The surface this binder covers is made of a helix, the edge of a beta sheet and the loops next to them. It belongs to a DUF1499 domain-containing protein from Kushneria, and the target shown here may be just one domain of that protein. The binder is an 85-residue minibinder. Everything said here about its structure and binding comes from computational prediction, not measurement.

The target sequence is: MRRRPILPGGWRSWRLWPLLVMIAWLCGCATASMPAEPRVEPFQASARQVLAATQATLAERGFVILYGDQTLGRLTAEYPGRPALTLDARVIDEATGSRLSVTGRRGSQGLAPPELDNLMTAIHERLGEGIFSSPGS

The starting binder is: ENFIGLGVRNDKGSYVNVMLDDDEGTITITSSNDIKDPEEFVEKVKELLEESDYDERHDELKELFEKYREDGKNPQVYKFDFSDQ

Folding the sequences together gives this model.
């Protein structure tokens, strides 16, 4: 019966482990500061109607509407906190409805798009575009 | 100018939002507090929106809110219909 001892052939590389741990910590912090990815959602209603519904939905949830601008199709809102939650919404008319794009940040940290799914559902329901009325999803 | 919403918050977290809906012909105000004389407040807000420069509106709305808000949290929604056409 022959067993080969496993030699730790990387004894020179063990000196680098403390550096790799430090670098991993720094990389982790850097990735947390990436820009927010937009959550994009189609609507049957016009851009104007969607912007108004988004604004009303956010206001009901205790957001401060920093600005809503019909000409630019843009809305900025803030939910108080430490850190504050900031949402930036844009809406564009399309041939058969509109498209809403929302980005969010908690302080400097971007929200993942799925964190905005509940908001999108609420806006659809406010506009009478709820799940029961839509065949596709 | 084609804004449809403007809001402010003070240092205590009290807030007011002013929202216009041209399709319904309404102004909706959401507030963390009761508003004294909500009809008078809305008239002052309309003047603010017509007369004030873009960069002064938040400060002026904040000032106006402090004059008209009552103390104590009592979330309220006020809706005014100005469409009579």
């Amino acid at each position: 019966m022959r067993r080969r001892p496993i030699l730790p052939g990387g004894w020179r590389s063990w000196r680098l482990w403390p550096l790799l741990v430090m670098i991993a910590w720094l990389c982790g912090c850097a990735t947390a500061s990436m820009p927010a990815e937009p959550r994009v959602e189609p609507f049957q209603a016009s851009a104007r109607q969607v912007l108004a519904a988004t604004q009303a939905t956010l206001a009901e949830r205790g957001f401060v509407i920093l600005y809503g601008d019909q000409t630019l199709g843009r809305l900025t809102a803030e939910y108080p906190g430490r850190p504050a939650l900031t949402l930036d919404a844009r809406v564009i008319d399309e041939a058969t409805g509109s498209r809403l794009s929302v980005t969010g940040r908690r302080g400097s940290q971007g929200l993942a798009p799925p964190e905005l799914d509940n908001l999108m559902t609420a806006i659809h329901e406010r506009l009478g575009e709820g799940i029961f009325s839509s065949p596709g999803s | 100018e084609n804004f449809i919403g403007l809001g402010v918050r003070n240092d205590k977290g009290s807030y007011v939002n002013v929202m216009l809906d041209d399709d319904e012909g309404t102004i909706t105000i959401t507030s963390s507090n009761d508003i004294k004389d909500p009809e008078e407040f809305v008239e002052k807000v309309k003047e603010l929106l017509e007369e004030s420069d873009y960069d002064e509106r938040h400060d002026e709305l904040k000032e106006l809110f402090e004059k008209y808000r009552e103390d104590g949290k009592n979330p309220q929604v006020y809706k005014f219909d100005f469409s009579d056409q």

In the starting model, the binder's first strand runs along the target's sheet, making backbone hydrogen bonds to target I65 and G68. Its second strand reaches across to the target helix, near Q55 and A59. Each mutant carries one or two replacements in the binder and is compared with the reference, meaning the best design so far.

The first mutant, F to W at position 3 with T to Y at position 30, is predicted to be a much worse binder. In the starting design, binder F3 on the first strand only grazes target G68, and binder T30 on the third strand only grazes target A59. With larger aromatic side chains at both, the model finds no reliable way to place the binder on the target. The added bulk may be the trouble, but this mutant cannot tell us at which position. The starting design remains the reference.

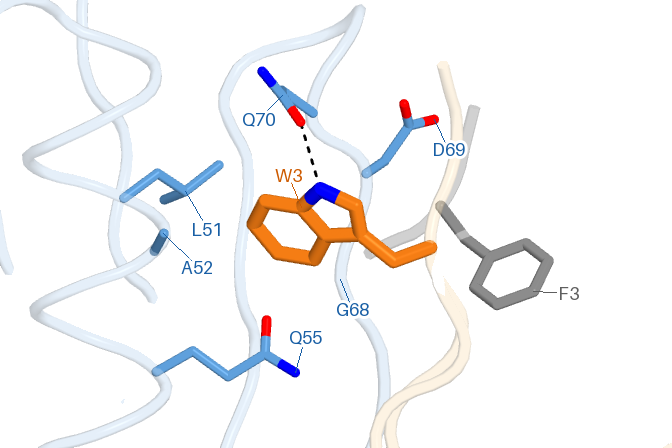
F to W at position 3 near target L51, A52, G68 and Q70, with the old side chain in gray, the new one in orange and target residues in blue. These views use one predicted model apiece and draw its polar contacts as dashes; the discussion ignores those that don't recur across predictions.

Changing G to A at position 5 and M to R at position 19 makes the binder stickier in the prediction. Binder A5, on the first strand, keeps glycine's backbone hydrogen bond with target G68, gives up one to Q55, and rests its methyl group against both. On the second strand, binder M19 lies against target Q55 and A59, whereas R19 stays on Q55 and hydrogen bonds to it and to the backbone of A52. Arginine offers a long greasy stem with a polar tip, a plausible match for this partly polar helix face.

The start of the first strand also resettles: binder I4 lets go of target L51, while binder F3 now lies against L51 and A52 and pairs its backbone with Q70. Neither replacement can be credited alone, and both go into the new reference.

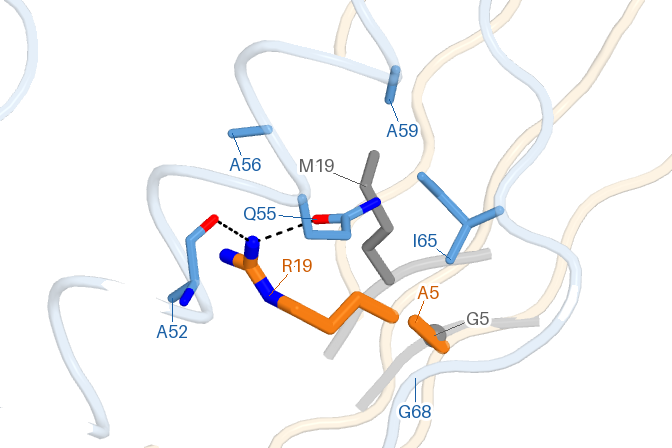
G to A at position 5 and M to R at position 19, with target A52, Q55, A59 and G68.

Predicted affinity after E to L at position 1 stands about level with that of the reference. Binder E1, at the loose end of the chain, just brushes target R48, and leucine finds no lasting partner. So slight a contact seems to cost little when it goes. The replacement is not kept.

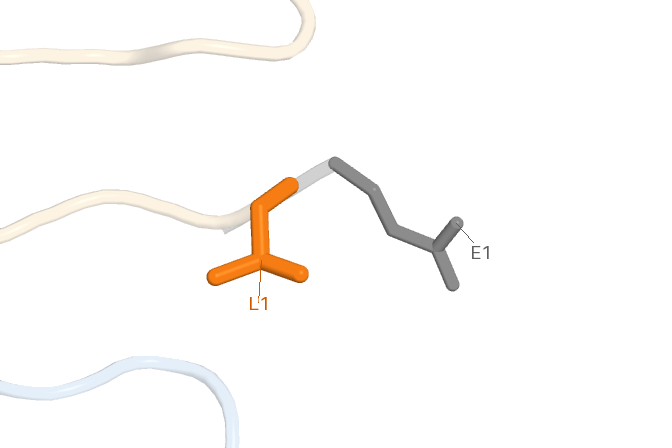
E to L at position 1, with no target residue near enough to be drawn.

From the model, it would seem that D to K at position 23 leaves affinity for the target higher. Binder D23 sits in the loop after the second strand and forms a salt bridge with target R48. Lysine still leans against R48, but the salt bridge is gone and a positive charge takes the place of a negative one. The contacts do not explain the gain. K23 joins the reference.

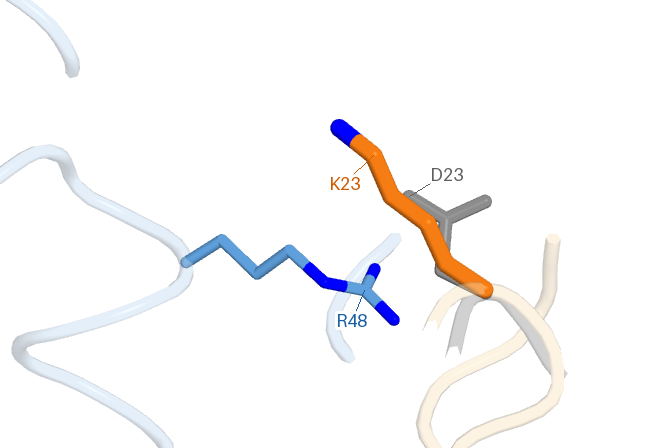
D to K at position 23, beside target R48.

After F to W at position 3, this time by itself, the predicted affinity is much higher. Binder F3 already touches target L51, A52 and Q70. Tryptophan keeps these contacts and the backbone pairing with Q70, extends to R48 and G68, and hydrogen bonds to the backbone of R48. Its broad ring system probably fills the space between the target's helix and sheet more completely, and it carries an NH donor that phenylalanine lacks. Elsewhere, binder V77 comes to rest on target E60.

The same replacement was part of the first mutant, but with Y30 and without A5, R19 or K23, so its value seems to depend on its company. This mutant becomes the reference.

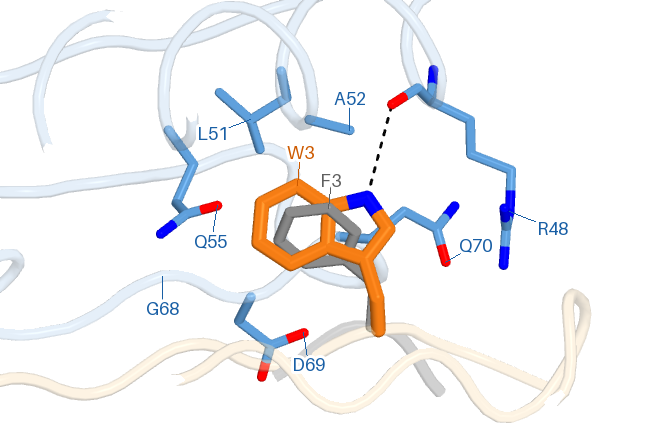
F to W at position 3, among target R48, L51, A52, G68 and Q70.

With L to I at position 6, the binder is expected to rank alongside the reference. Either side chain at this first-strand position makes only glancing contact with target I65 and L66. Isoleucine generally suits a strand well, but it brings nothing new to the interface, and L6 stays.

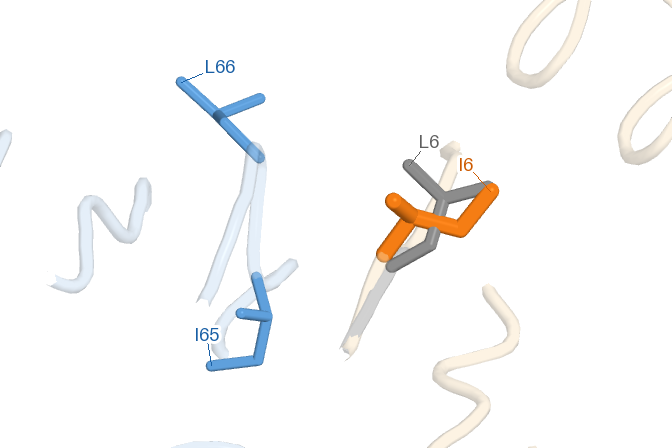
L to I at position 6, next to target I65 and L66.

The mutant with W to S at position 3 is, by prediction, a far worse binder. Serine is too small to span the target surface that binder W3 covers, from R48, L51 and A52 over to G68 and Q70, and the complex no longer settles into a dependable arrangement. Serine can still make backbone hydrogen bonds, which suggests that the large side chain is what anchors this end of the strand. W3 is retained.

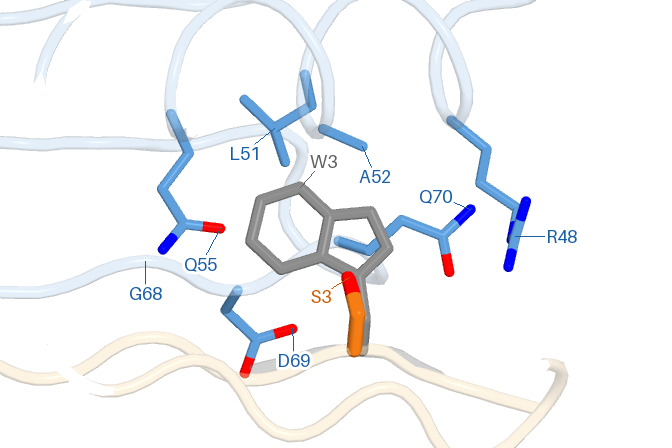
W to S at position 3, among target R48, L51, A52, G68 and Q70.

Changing V to L at position 77 renders the modelled binder less sticky. Binder V77, on the fourth strand, sits against target E60, but leucine holds no stable contact with the target. Binder T30 loses E60 as well, although binder Y15 picks up target V64. The compact, beta-branched valine may simply fit this corner better, and the reference keeps it.

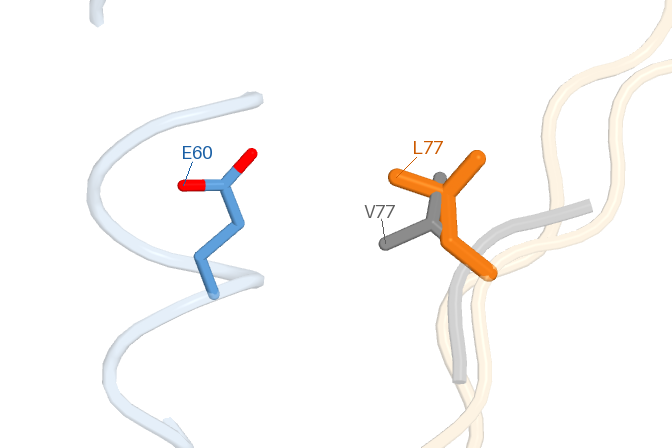
V to L at position 77, near target E60.

Computed affinity after N to R at position 33 stands below that of the reference. Neither side chain in this binder loop has a persistent target contact. Even so, binder N17 loses its contact with target V64, and binder V77 comes off target E60. Any effect is presumably indirect, since the local contacts offer no explanation. The replacement is dropped.

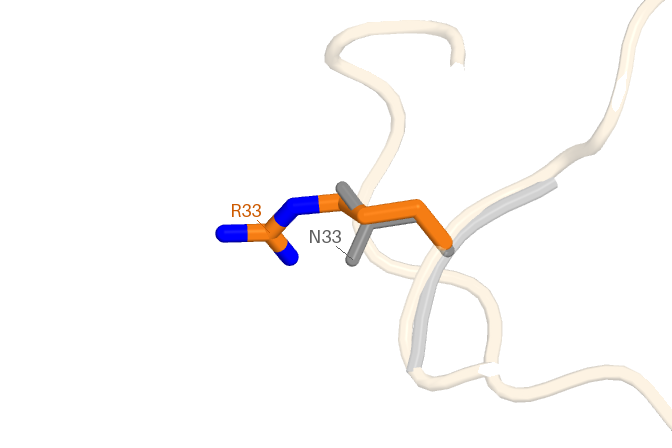
N to R at position 33, with no target residue close enough to appear.

E to D at position 1 together with H to R at position 58 seems to leave predicted affinity about where it was. Binder E1 hydrogen bonds to target R48 through its backbone in this reference, while D1 only skims R48 and Q70. On the binder's second helix, R58 makes the same hydrogen bond to the backbone of target L66 that H58 does, as both can act as donors. Binder N2 gains hydrogen bonds to target D69, Q70 and T71, and binder N17 slips off target V64. The changes bring no net benefit, and neither replacement is kept.

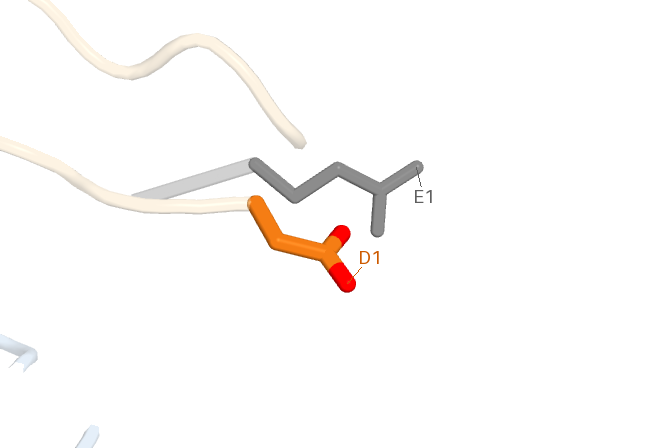
E to D at position 1, with no target residue within drawing distance.

After T to Y at position 30 alone, the modelled affinity is about the same. Binder T30 now lies on target A59 and E60, and tyrosine covers both and reaches A56 too. Binder W3 and R19 add contacts on the target helix, but binder V77 loses E60, so gains and losses may cancel. Tyrosine is tolerated in this background, which makes it hard to blame it alone for the first mutant's result. T30 stays.

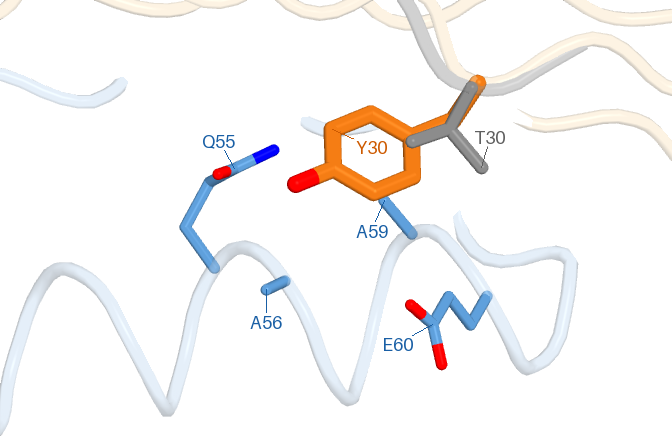
T to Y at position 30, against target A56, A59 and E60.

With K to R at position 23, the binder likely ranks alongside the reference in predicted binding. Both side chains lie against target R48, and both put a positive charge close to it. The two long, basic residues look interchangeable here, and K23 remains.

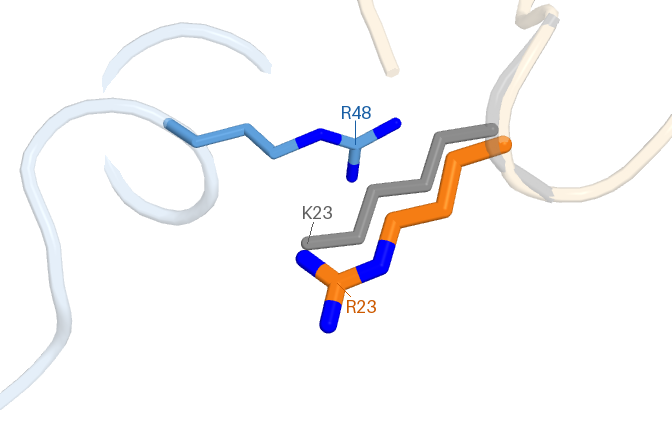
K to R at position 23, beside target R48.

Pairing W to F at position 3 with A to G at position 5 gives what is predicted to be a much worse binder. The smaller side chains remove the tryptophan's ring donor near target R48 and the alanine's methyl group against target Q55, and no trustworthy bound arrangement emerges. Less filling along the first strand is a reasonable suspect, though not a full explanation, because the starting design docks with these same two residues. The reference is unchanged.

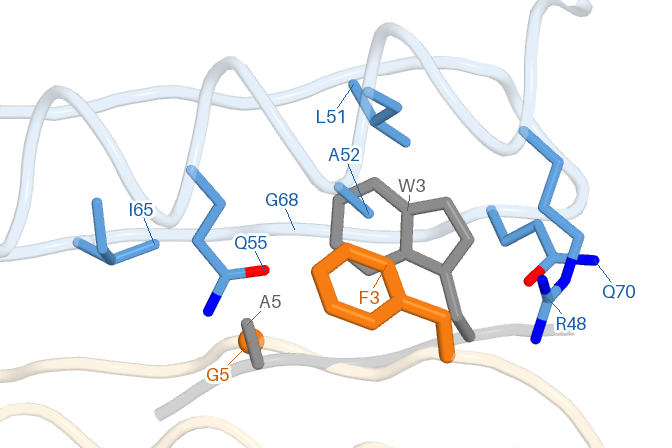
W to F at position 3 and A to G at position 5, with target R48, L51, Q55, G68 and Q70.

N to V at position 17 combined with Y to E at position 54 makes the binder far less sticky in the model. Binder N17, on the second strand, nestles against target A59, V64 and I65, and its amide hydrogen bonds to the backbone of F63 and I65. Valine has no polar group to do that. On the second helix, binder Y54 lies against target Y67, and glutamate swaps that aromatic surface for a charge. The mutant's placement on the target becomes uncertain. Either loss could be responsible, and both original residues stay.

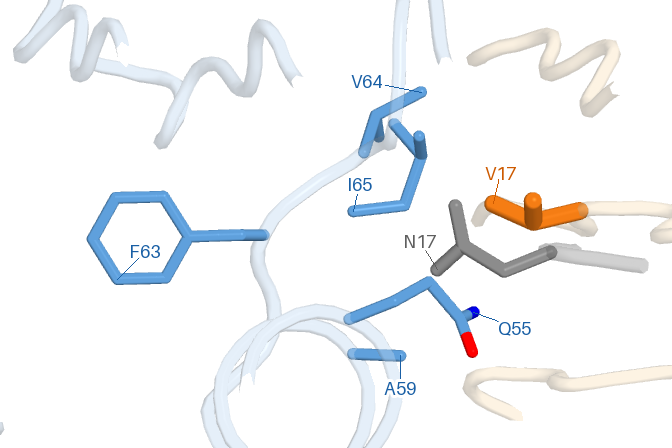
N to V at position 17, near target A59, F63, V64 and I65.

Predicted affinity after G to A at position 7 stands far below that of the reference. Binder G7 pairs its backbone with target I65, and with alanine in its place the model cannot dock the binder convincingly. The likely reason is that even a methyl group is too much where the strands come together. G7 is kept.

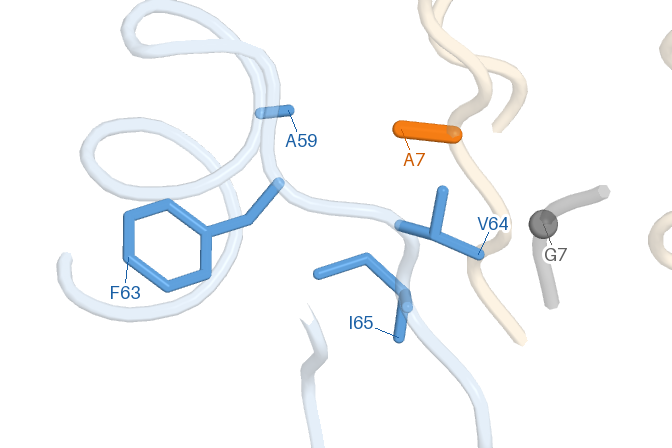
G to A at position 7, near target A59, F63, V64 and I65.

It would seem that D to Q at position 21 leaves computed affinity much lower. Binder D21, on the second strand, forms a salt bridge with target R48, whereas neutral glutamine has no consistent contact with the target. Binder W3 also loses its packing against R48, and binder R9 loses a hydrogen bond to the backbone of target G62. The aspartate may both attract R48 and hold it in place beside the tryptophan. It stays in the reference.

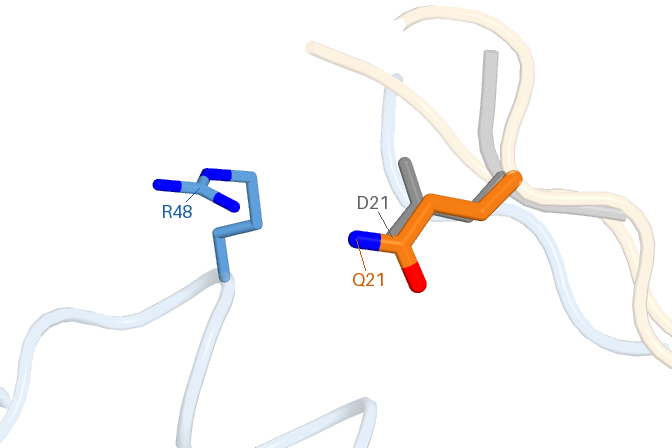
D to Q at position 21, beside target R48.

After L to I at position 6 and P to L at position 75, the predicted affinity is higher. Binder I6 again only brushes target I65 and L66. In a binder loop, P75 has no regular target contact, and L75 comes lightly up to target E60. The clearer change is at binder Y15, which gains hydrogen bonds to the backbone of target A59 and G62. Since I6 alone made no difference on this same reference, the gain probably needs L75, whether by itself or in combination. Removing the rigid proline may let this side of the binder settle closer. Both replacements enter the reference.

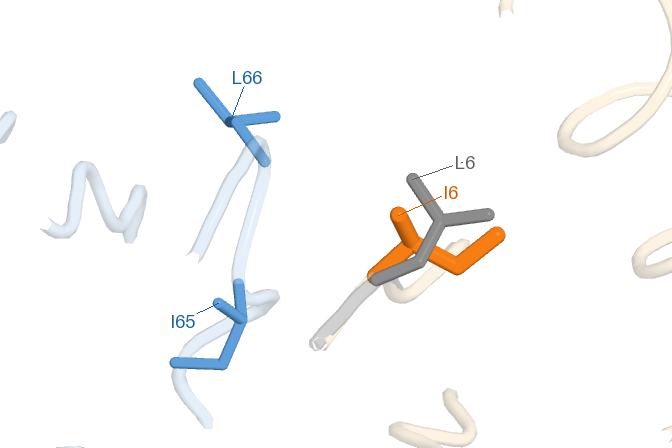
L to I at position 6, alongside target I65 and L66.

With A to Q at position 5 and E to D at position 24, the binder is predicted to rank far below the reference. Binder A5 sits against target Q55, right where its backbone pairs with G68, while binder E24 is a loop residue that hardly meets target R48. The mutant has no well-defined position on the target. Crowding by the longer glutamine is a plausible cause, but the two replacements are not tested apart. Neither is carried forward.

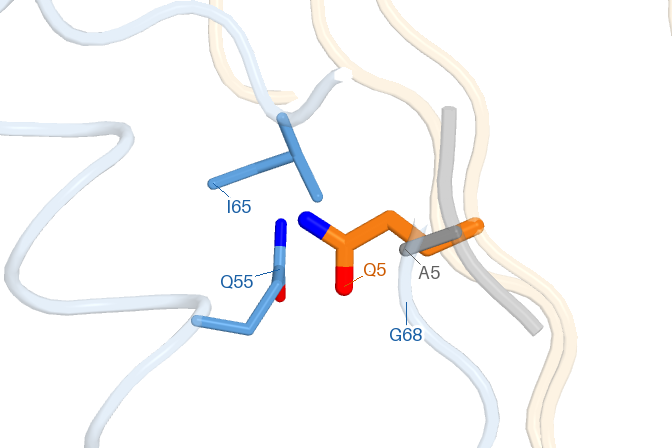
A to Q at position 5 near target Q55, I65 and G68, with the mutant laid onto the reference's pose.

The mutant with W to Y at position 3 and I to F at position 6 is probably a worse binder, according to the model. Binder Y3 still touches target L51 and Q70, but loses the tryptophan's contacts with A52 and G68 and the backbone pairing with Q70. Binder F6 stays as marginal to target I65 and L66 as isoleucine is. Binder H58 also loses its hydrogen bond to target L66, while binder Y15 gains contact with target V64. The smaller ring at position 3 fits the decline, though F6 may contribute. The reference stands.

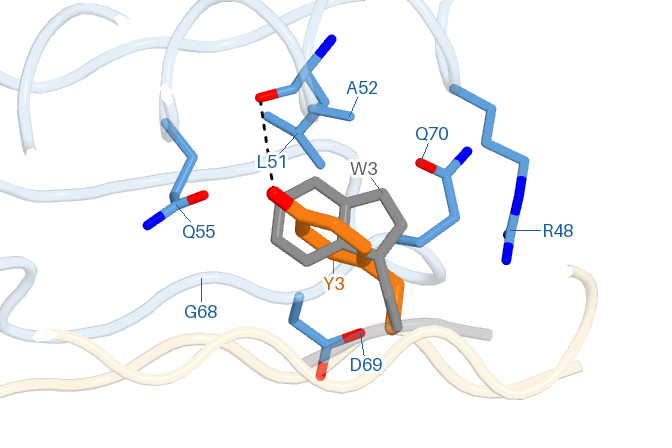
W to Y at position 3, among target R48, L51, A52, G68 and Q70.

The best design overall therefore differs from the start by W3, A5, I6, R19, K23 and L75. It is predicted to bind far better than the starting design, and its interface is modelled with confidence.

Its sequence is: ENWIAIGVRNDKGSYVNVRLDDKEGTITITSSNDIKDPEEFVEKVKELLEESDYDERHDELKELFEKYREDGKNLQVYKFDFSDQ

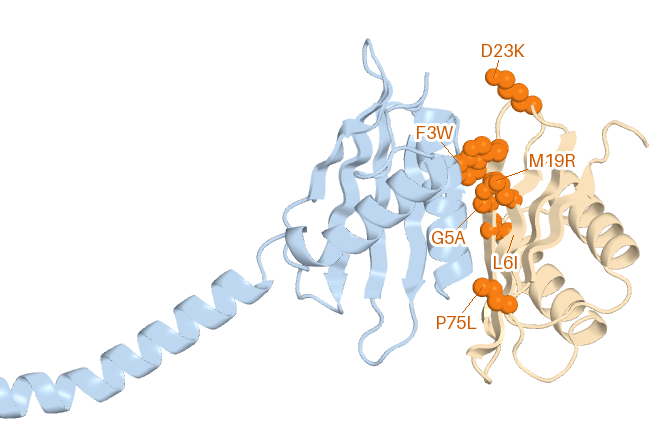
The whole final complex, with the target in pale blue, the binder in pale orange and the side chains that differ from the start as orange spheres.

For this target, the predictions favor a binder strand that pairs with the backbone at target I65, G68 and Q70, with side chains sized to the space along it. That means tryptophan at binder position 3 to cover target L51 and A52, a small alanine at 5 against target Q55, and glycine at 7. They also favor a negative charge at binder position 21 for target R48, yet a long basic residue over aspartate at 23, for reasons the contacts leave open.

Around that core, the preferred design has binder R19 bonding to the target helix, binder Y15 and N17 bonding to exposed target backbone, binder Y54 on target Y67, and binder V77 and L75 near target E60. Of these, only valine at 77 is tested by a single replacement. Binder positions 1, 6, 30 and 58 appear to allow some variation. The predictions argue against shrinking the side chain at 3, adding any bulk at 7, neutralizing 21, or placing leucine at 77 or arginine at 33. More tentatively, they also discourage a long side chain at 5 and giving up binder N17 and Y54 together.